# Mutating a nanobody against a VRR-NUC domain

The surface covered by this nanobody lies on a VRR-NUC domain-containing protein from Alteromonadales. It comprises a stretch of β-strand, the helices on either side and nearby loops, including the C-terminal tail.

Target sequence: MASQLEDQHQIALIDWSHRQKLPTSPTVKKGAFVSDYLFHIPNGGKRGKLEAVRFKRMGVKAGVSDLFLPVPLHSFSGLWVELKAPFIDSKDKNYPSKDQREWLDKMSVAGFAVAVCYGWLEAKDIICNYLVGKA

Starting nanobody (VHH): QVQLVESGGGLVQAGGSLRLSCAASGSIYRINEMGWYRQAPGKQRELVAAIDDDGNTNYADSVKGRFTISRDNAKNTVYLQMNSLKPGDTAVYYCNLEGFYLGRKKTYWGQGTQVTVSS

A model of the two together, with the target as the first chain:
Amino acid sequence: MASQLEDQHQIALIDWSHRQKLPTSPTVKKGAFVSDYLFHIPNGGKRGKLEAVRFKRMGVKAGVSDLFLPVPLHSFSGLWVELKAPFIDSKDKNYPSKDQREWLDKMSVAGFAVAVCYGWLEAKDIICNYLVGKA
Amino acid sequence: QVQLVESGGGLVQAGGSLRLSCAASGSIYRINEMGWYRQAPGKQRELVAAIDDDGNTNYADSVKGRFTISRDNAKNTVYLQMNSLKPGDTAVYYCNLEGFYLGRKKTYWGQGTQVTVSS
């Protein structure tokens, strides 16, 4: 379950995405913003037992990253971002779970760019680097 | 970007021990190999120890049996336990990492930490 701090950072990233333009390409509408494509996969939340079984039968998967940018750039098919709350003390760092790492490994093999980011500023920098091809 | 931060160097008497740590920070999600290299004055940088993501290790002959490399994959941190230190181990020790950034393989180096072994 995402922390309240983590949610605040995700909101801040989405707020920023409304102001960041995508590079022009044949697959992106002229003048599009990151927010036109970047979206959150709501993979969490508490549900009753029957509702949880229904969601799993509908294809909810453990470990799917918080954010996906389905814009192919620089020989990648898109960008998956796992967003974690920032930390001050390294002892408090919220490392990605095994399921989250396995998802990102699968996505990397499948030709996507992938990242784990701590706080919205790091995620912003990663998205910007993806857009310009600094990898 | 990825940054490597070394710690644990210093001055030690011959026969003593030191433990080096190197933590990778930034947006790297997978690390293939981490390791330590060293460079003494007037000499070329040489491999000391490396460890891959399966736990396989490789040591320079000069440190086998005295140094032990280990890693914490969850924390992206590599350690070098240096026992039975000799004056010849005096060098700047550099952390090295090969991993993936945005799905592309990259190699990163730390700034180095001085190890000095007095006789």
């Amino acid at each position: 379950m995402a922390s309240q701090l983590e949610d605040q950072h995700q909101i801040a990233l989405i707020d920023w995405s409304h102001r960041q333009k995508l590079p022009t390409s044949p697959t992106v509408k002229k003048g599009a913003f990151v927010s036109d494509y970047l979206f959150h996969i709501p993979n969490g939340g508490k549900r009753g037992k029957l509702e949880a079984v229904r969601f799993k039968r509908m294809g909810v998967k453990a470990g799917v990253s918080d954010l996906f940018l389905p814009v192919p750039l620089h020989s990648f098919s898109g960008l998956w971002v796992e967003l974690k709350a920032p930390f001050i003390d390294s002892k408090d760092k919220n490392y990605p779970s095994k399921d989250q790492r396995e998802w990102l490994d699968k996505m990397s093999v499948a030709g996507f760019a992938v990242a784990v980011c701590y706080g919205w500023l790091e995620a912003k920098d990663i998205i910007c680097n993806y857009l310009v091809g600094k990898a | 970007q990825v940054q490597l931060v070394e710690s644990g160097g210093g001055l030690v008497q011959a026969g003593g021990s030191l433990r080096l740590s190197c933590a990778a920070s930034g947006s790297i999600y997978r690390i293939n190999e981490m390791g330590w290299y060293r460079q003494a004055p007037g000499k070329q940088r040489e491999l000391v120890a490396a460890i891959d993501d399966d736990g396989n290790t490789n040591y320079a002959d000069s440190v086998k049996g005295r140094f032990t490399i280990s890693r914490d994959n969850a924390k992206n941190t590599v350690y070098l336990q240096m026992n039975s230190l000799k004056p010849g181990d005096t060098a700047v020790y550099y952390c090295n990492l090969e991993g993936f950034y945005l799905g592309r393989k990259k190699t990163y180096w730390g700034q180095g930490t001085q190890v000095t072994v007095s006789s």

Every structure and binding outcome here was computed, and none was measured. Numbering runs sequentially along each chain and follows no antibody scheme. All mutations were in the nanobody, and each trial was compared with the template, the best design up to that point. The first template was the starting sequence, which could not be placed reliably on the target.

## Trial 1: F100Q/L102F

With F100Q/L102F in CDR3, predicted affinity increased greatly, and a defined binding mode emerged. F102 nestled among target F76, L79, A113, I126, N129 and Y130, while its backbone hydrogen-bonded to that of target V114. Q100 made no lasting contact. An aromatic ring filling a largely hydrophobic pocket was the likely explanation, although this trial did not separate the mutations. Both entered the template.

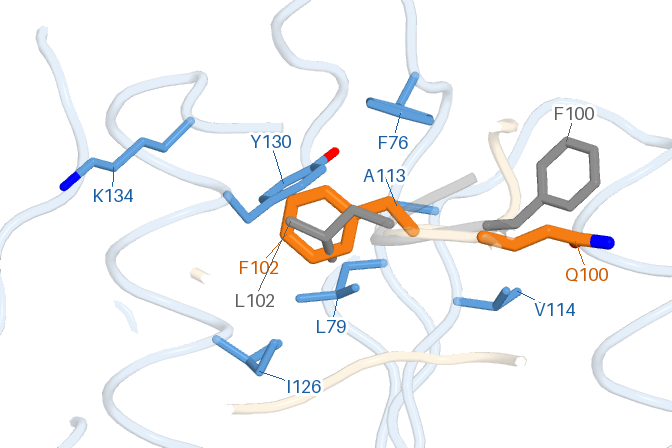
L102F and F100Q with target F76, L79, A113, I126 and Y130; old side chains are gray, new ones orange and target residues blue. The close-ups each come from a single predicted structure, whose polar contacts are dashed; a bond that most other predictions lack is treated as absent in the text.

## Trial 2: S27G

S27G, in CDR1, decreased predicted affinity. Serine had hydrogen-bonded to target E122 and rested against E122 and I126, whereas glycine only grazed I126. Elsewhere, nanobody Y29 lost its hydrogen bond to the target D105 backbone, and the backbone of nanobody N73 gained one to target K93. The losses may have outweighed the gain in this background, and serine stayed.

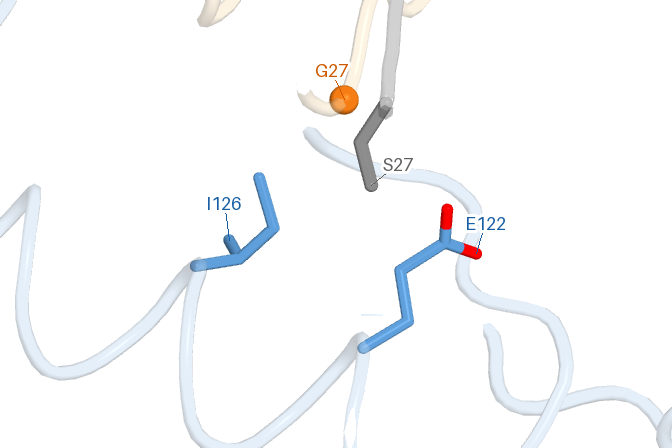
S27G beside target E122 and I126.

## Trial 3: Y101N

Predicted affinity decreased sharply with Y101N in CDR3. The tyrosine had lain against target I126 and A135 and hydrogen-bonded to N129; with asparagine, the complex could no longer be modelled reliably. A short amide can form hydrogen bonds, but presumably lacked the ring's reach and nonpolar surface. The template kept Y101.

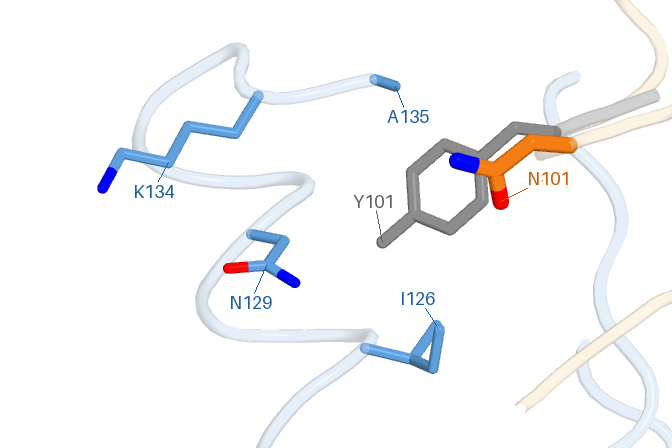
Y101N with target I126, N129, K134 and A135.

## Trial 4: E98R

The CDR3 charge reversal E98R increased predicted affinity and was carried forward. Neither side chain held a steady contact with the target, so the contacts did not explain the gain. An effect on loop conformation or overall charge was possible.

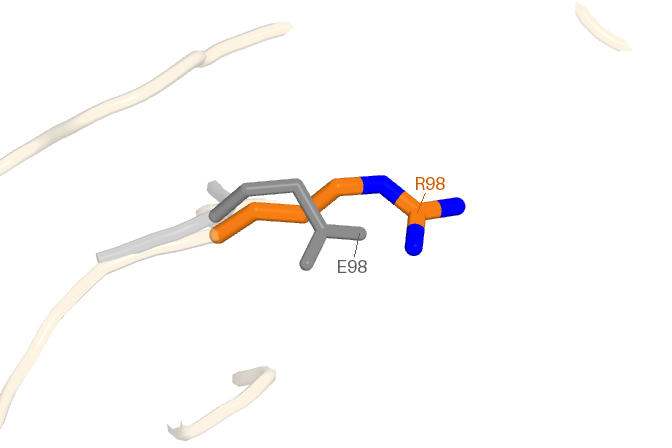
E98R, with no target residue near enough to be drawn.

## Trial 5: S27G/D54E

When S27G was paired with D54E in CDR2, predicted affinity increased. In this template, S27 had hydrogen-bonded to the target V116 backbone and leaned on E122 and I126; glycine merely brushed the latter two. Position 54 had no persistent contact before or after. Since S27G alone had been unfavorable, D54E or the new R98 background may have made the difference. Both mutations joined the template.

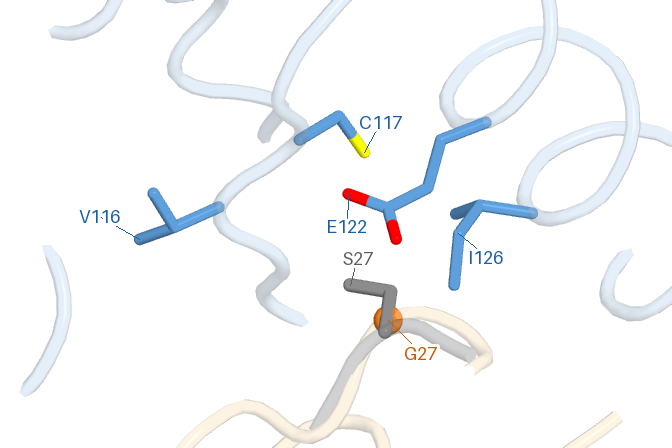
S27G with target V116, C117, E122 and I126.

## Trial 6: F102Y

F102Y added just a hydroxyl, yet predicted affinity decreased steeply. Tyrosine kept the backbone pairing with target V114, reached A135 and hydrogen-bonded to the I126 backbone, but lost contact with F76, N129 and Y130. The neighboring nanobody Y101 also let go of target I126 and N129. Accommodating the polar group apparently unseated both rings, and phenylalanine was retained.

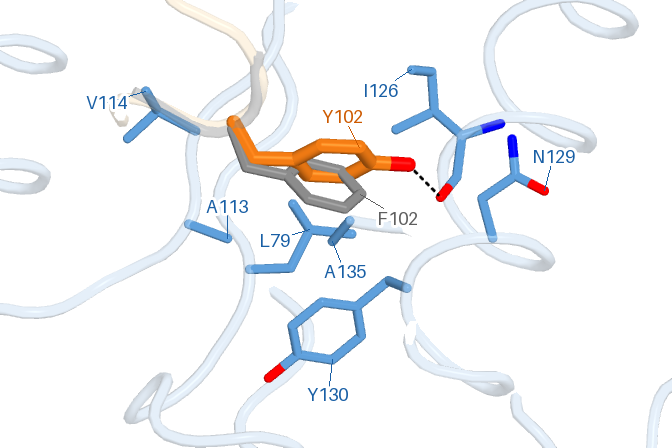
F102Y among target L79, A113, V114, I126, N129, Y130 and A135.

## Trial 7: G27N/R104S

A large decrease in predicted affinity followed G27N/R104S, so the template stood. N27 gained hydrogen bonds to target E122 and the V116 backbone and settled against I126. In CDR3, however, R104 had lain along target F76 and hydrogen-bonded to S75 and its backbone, while serine only skimmed F76. The backbone of framework residue A74 also lost its bond to target K93. Shortening the arginine was the more plausible cause, though it was not tested alone.

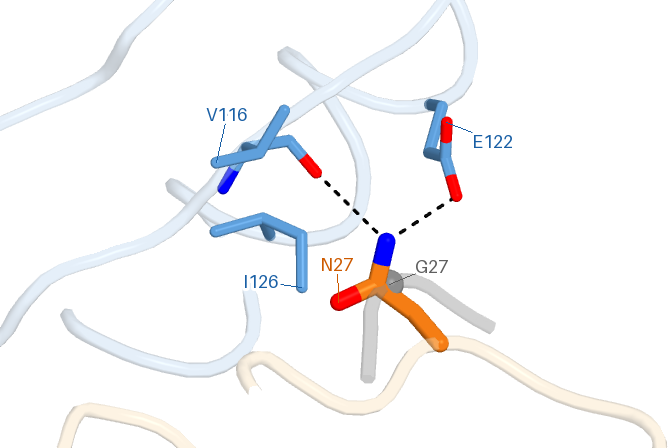
G27N near target V116, E122 and I126.

## Trial 8: G27S/F102L

The double reversion G27S/F102L decreased predicted affinity substantially and was dropped. S27 recovered a hydrogen bond to target E122, but L102 touched only A113 and A135 and lost the backbone pairing with V114. Nanobody R104 traded the target S75 backbone for that of H74, nanobody K106 bonded to the target A135 backbone, and framework A74 left target S90 and K93. The nanobody seemed to shift once the pocket was underfilled.

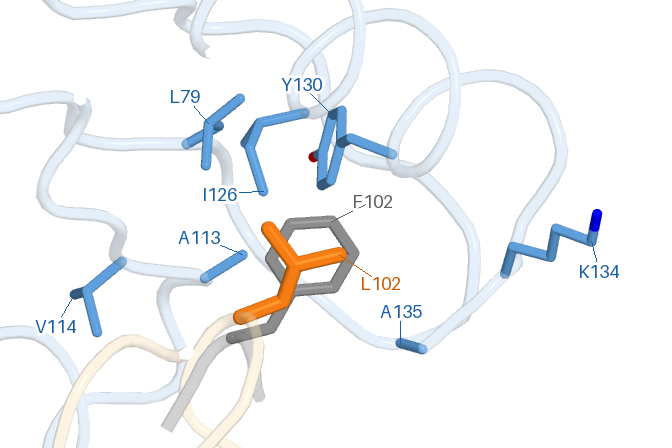
F102L with target L79, A113, V114, I126, Y130 and A135.

## Trial 9: G26L/Y108F

For G26L in CDR1 with Y108F in CDR3, predicted affinity decreased. Leucine pressed against target E122 and D125, where glycine had only brushed E122 and I126, and F108 gave up tyrosine's faint contact with target A135. Nanobody F102 picked up A135, while Y101 lost target I126. A greasy side chain beside carboxylates may have been a poor match, but either mutation could have been responsible. Neither was kept.

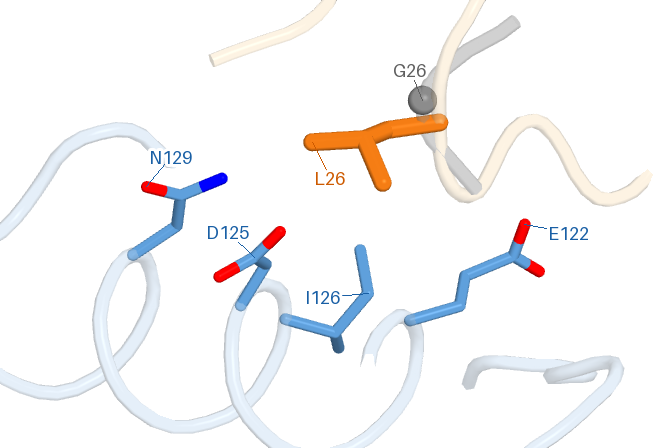
G26L with target E122, D125, I126 and N129.

## Trial 10: Y101W/F102M

Y101W/F102M produced a large decrease in predicted affinity and was discarded. No dependable pose remained to compare with the template's contacts around target I126 and N129. Tryptophan is bulkier than tyrosine and methionine lacks phenylalanine's flat ring, suggesting that hydrophobicity without the matching shape was insufficient.

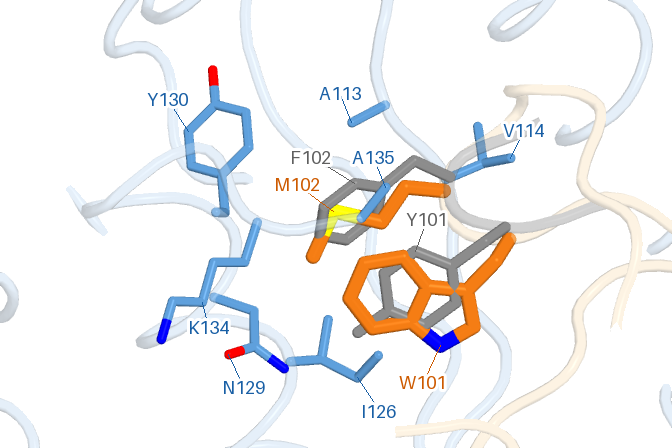
Y101W and F102M near target A113, V114, I126, N129, Y130 and A135.

## Trial 11: G27R/R104I

Predicted affinity decreased markedly with G27R/R104I, and the binding mode became uncertain. Isoleucine could not reproduce arginine's side-chain hydrogen bonding to target S75, and R27 put a long side chain where glycine had skimmed target E122 and I126. Their effects could not be separated, and the template was unchanged.

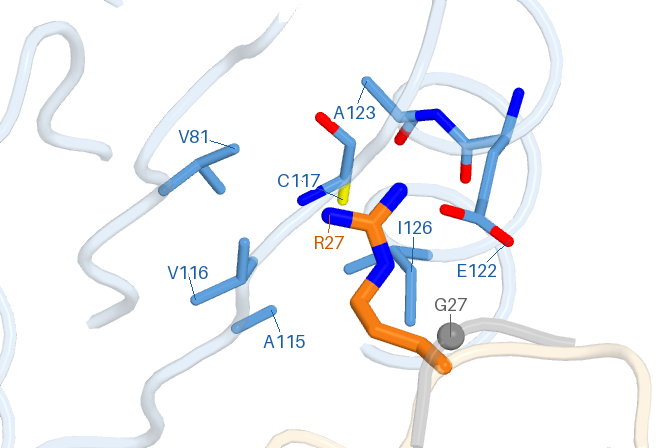
G27R, laid onto the template's pose, near target V116, C117, E122 and I126.

## Trial 12: F102P/R104I

With F102P/R104I, predicted affinity again decreased heavily, leaving no trustworthy pose. Proline has neither a ring that could reach deep into the pocket nor a backbone NH for pairing with target V114. Isoleucine also removed the polar group that had engaged target S75. Either loss might have sufficed, and the pair was rejected.

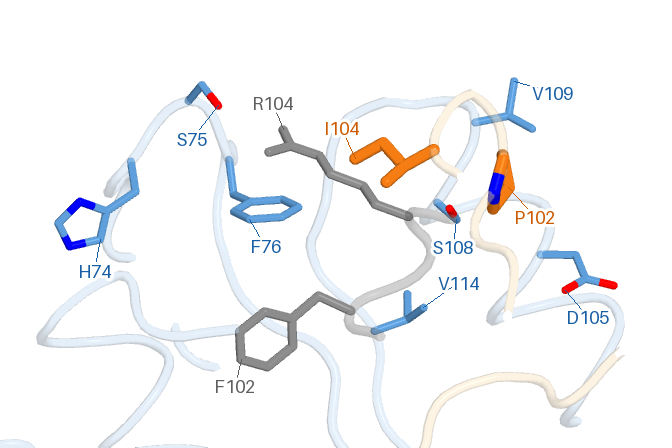
F102P and R104I, laid onto the template's pose, with target H74, S75, F76 and V114.

## Trial 13: Y29R/Y101H

Y29R/Y101H decreased predicted affinity greatly and was not adopted. In CDR1, Y29 had covered target L104, V114, A115 and V116 and hydrogen-bonded to D105 and its backbone. Arginine brought charge to that nonpolar patch, while histidine offered target I126 a smaller, more polar ring. The variant could not be positioned reliably, so both explanations remained tentative.

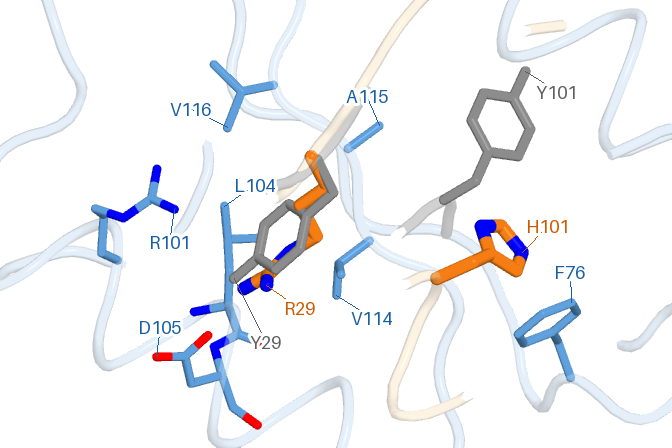
Y29R and Y101H, laid onto the template's pose, with target L104, D105, V114, A115 and V116.

## Trial 14: R30K

Predicted affinity was essentially unchanged by R30K in CDR1. Lysine preserved arginine's salt bridge with target D105, suggesting that either positive side chain could serve. The template kept arginine.

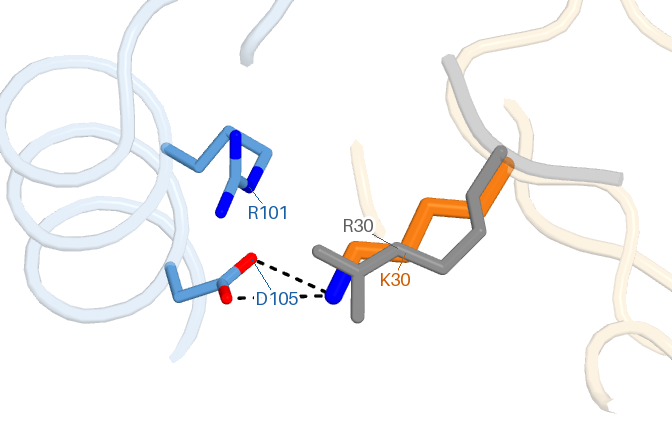
R30K beside target R101 and D105.

## Trial 15: G26H/Y29V

The CDR1 pair G26H/Y29V brought a large decrease in predicted affinity. H26 lay against target E122, which glycine had only grazed. Valine retained just target V114 from tyrosine's patch and lost the hydrogen bonds to D105, probably because it is short and has no hydroxyl. A contribution from histidine could not be excluded, and both were set aside.

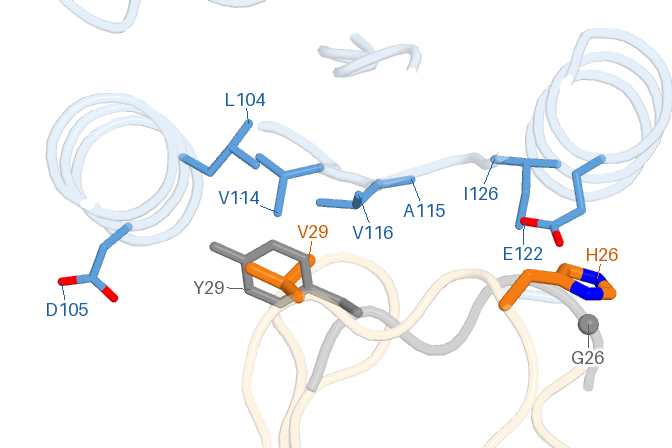
Y29V and G26H with target L104, D105, V114, V116, E122 and I126.

## Trial 16: Y29V/Y108R

Combined with Y108R, Y29V also decreased predicted affinity sharply, this time without a credible pose. Nanobody Y108 had made only glancing contact with target A135, so losing Y29's packing and hydrogen bonds seemed the likelier cause. Both tyrosines stayed.

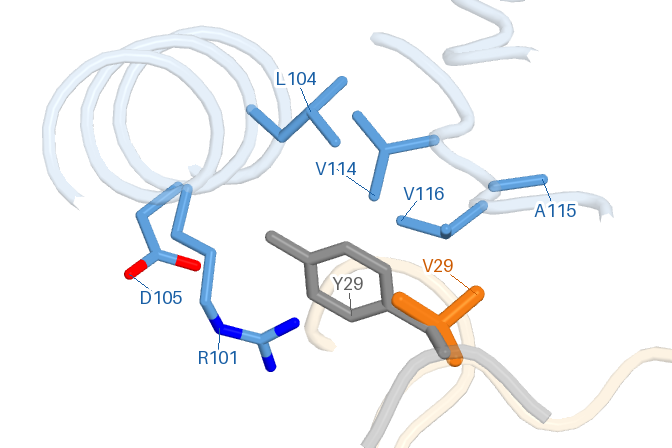
Y29V, laid onto the template's pose, with target L104, D105, V114, A115 and V116.

## Trial 17: F102L

On its own, F102L decreased predicted affinity by a wide margin. Leucine touched target A113, N129, Y130 and A135 but lost F76, L79, I126 and the V114 backbone pairing. Nanobody R104 moved from target S75 toward H74 and A135, and framework A74 lost its bond to target K93. This isolated the value of phenylalanine, which was kept, and supported the reading of trial 1.

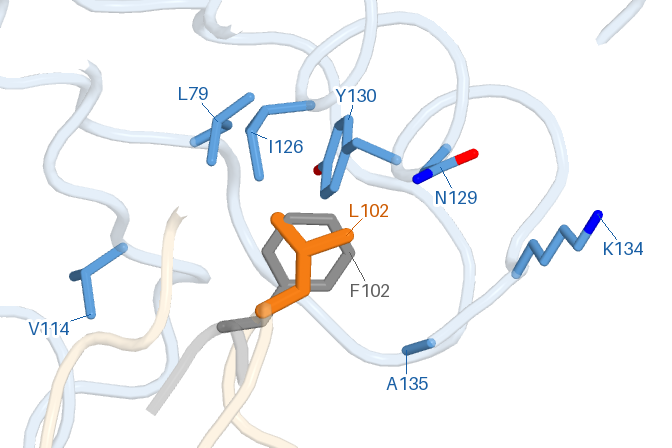
F102L with target L79, V114, I126, N129, Y130 and A135.

## What this target wants from a binder

The best design came from trial 5 and carried S27G/D54E/E98R/F100Q/L102F. Its predicted affinity was far above the starting nanobody's, although the modelled interface was only moderately certain.

Final nanobody: QVQLVESGGGLVQAGGSLRLSCAASGGIYRINEMGWYRQAPGKQRELVAAIDDEGNTNYADSVKGRFTISRDNAKNTVYLQMNSLKPGDTAVYYCNLRGQYFGRKKTYWGQGTQVTVSS

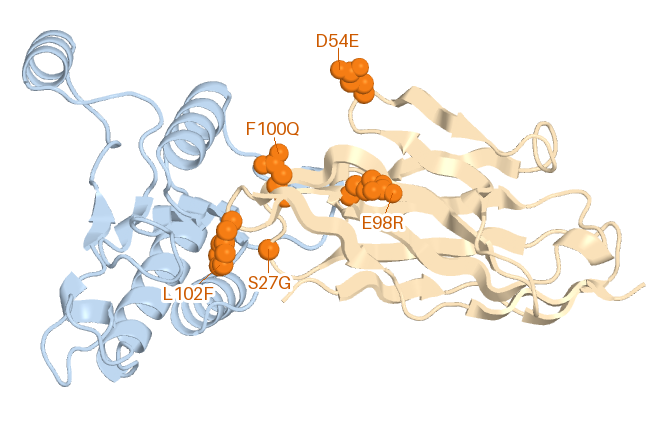
The final complex, with the target pale blue, the nanobody pale orange and side chains that differ from the start as orange spheres.

The predictions favored phenylalanine at nanobody position 102, filling the pocket of target F76, L79, A113, I126 and Y130 and pairing its backbone with V114. They also favored tyrosines that combined packing with hydrogen bonding: Y101 against target I126 and N129, and Y29 across target L104, V114, A115 and V116 to D105. Position 30 accepted arginine or lysine opposite target D105, while position 104 appeared to suit a long, polar arginine along target S75 and F76. The evidence for Y29 and R104 came only from paired mutations.

Around this core, the backbone of nanobody G103 bonded to target S108, nanobody K106 rested on target A135, and framework A74 met target S90, K93 and Y95. Nanobody R98, Q100 and E54 were retained without steady contacts to explain them.

The predictions argued against a hydroxyl or a non-aromatic side chain at 102, and against shortening the side chains at 29, 101 or 104. New contacts at 26 or 27 never made up for changes that disturbed this core.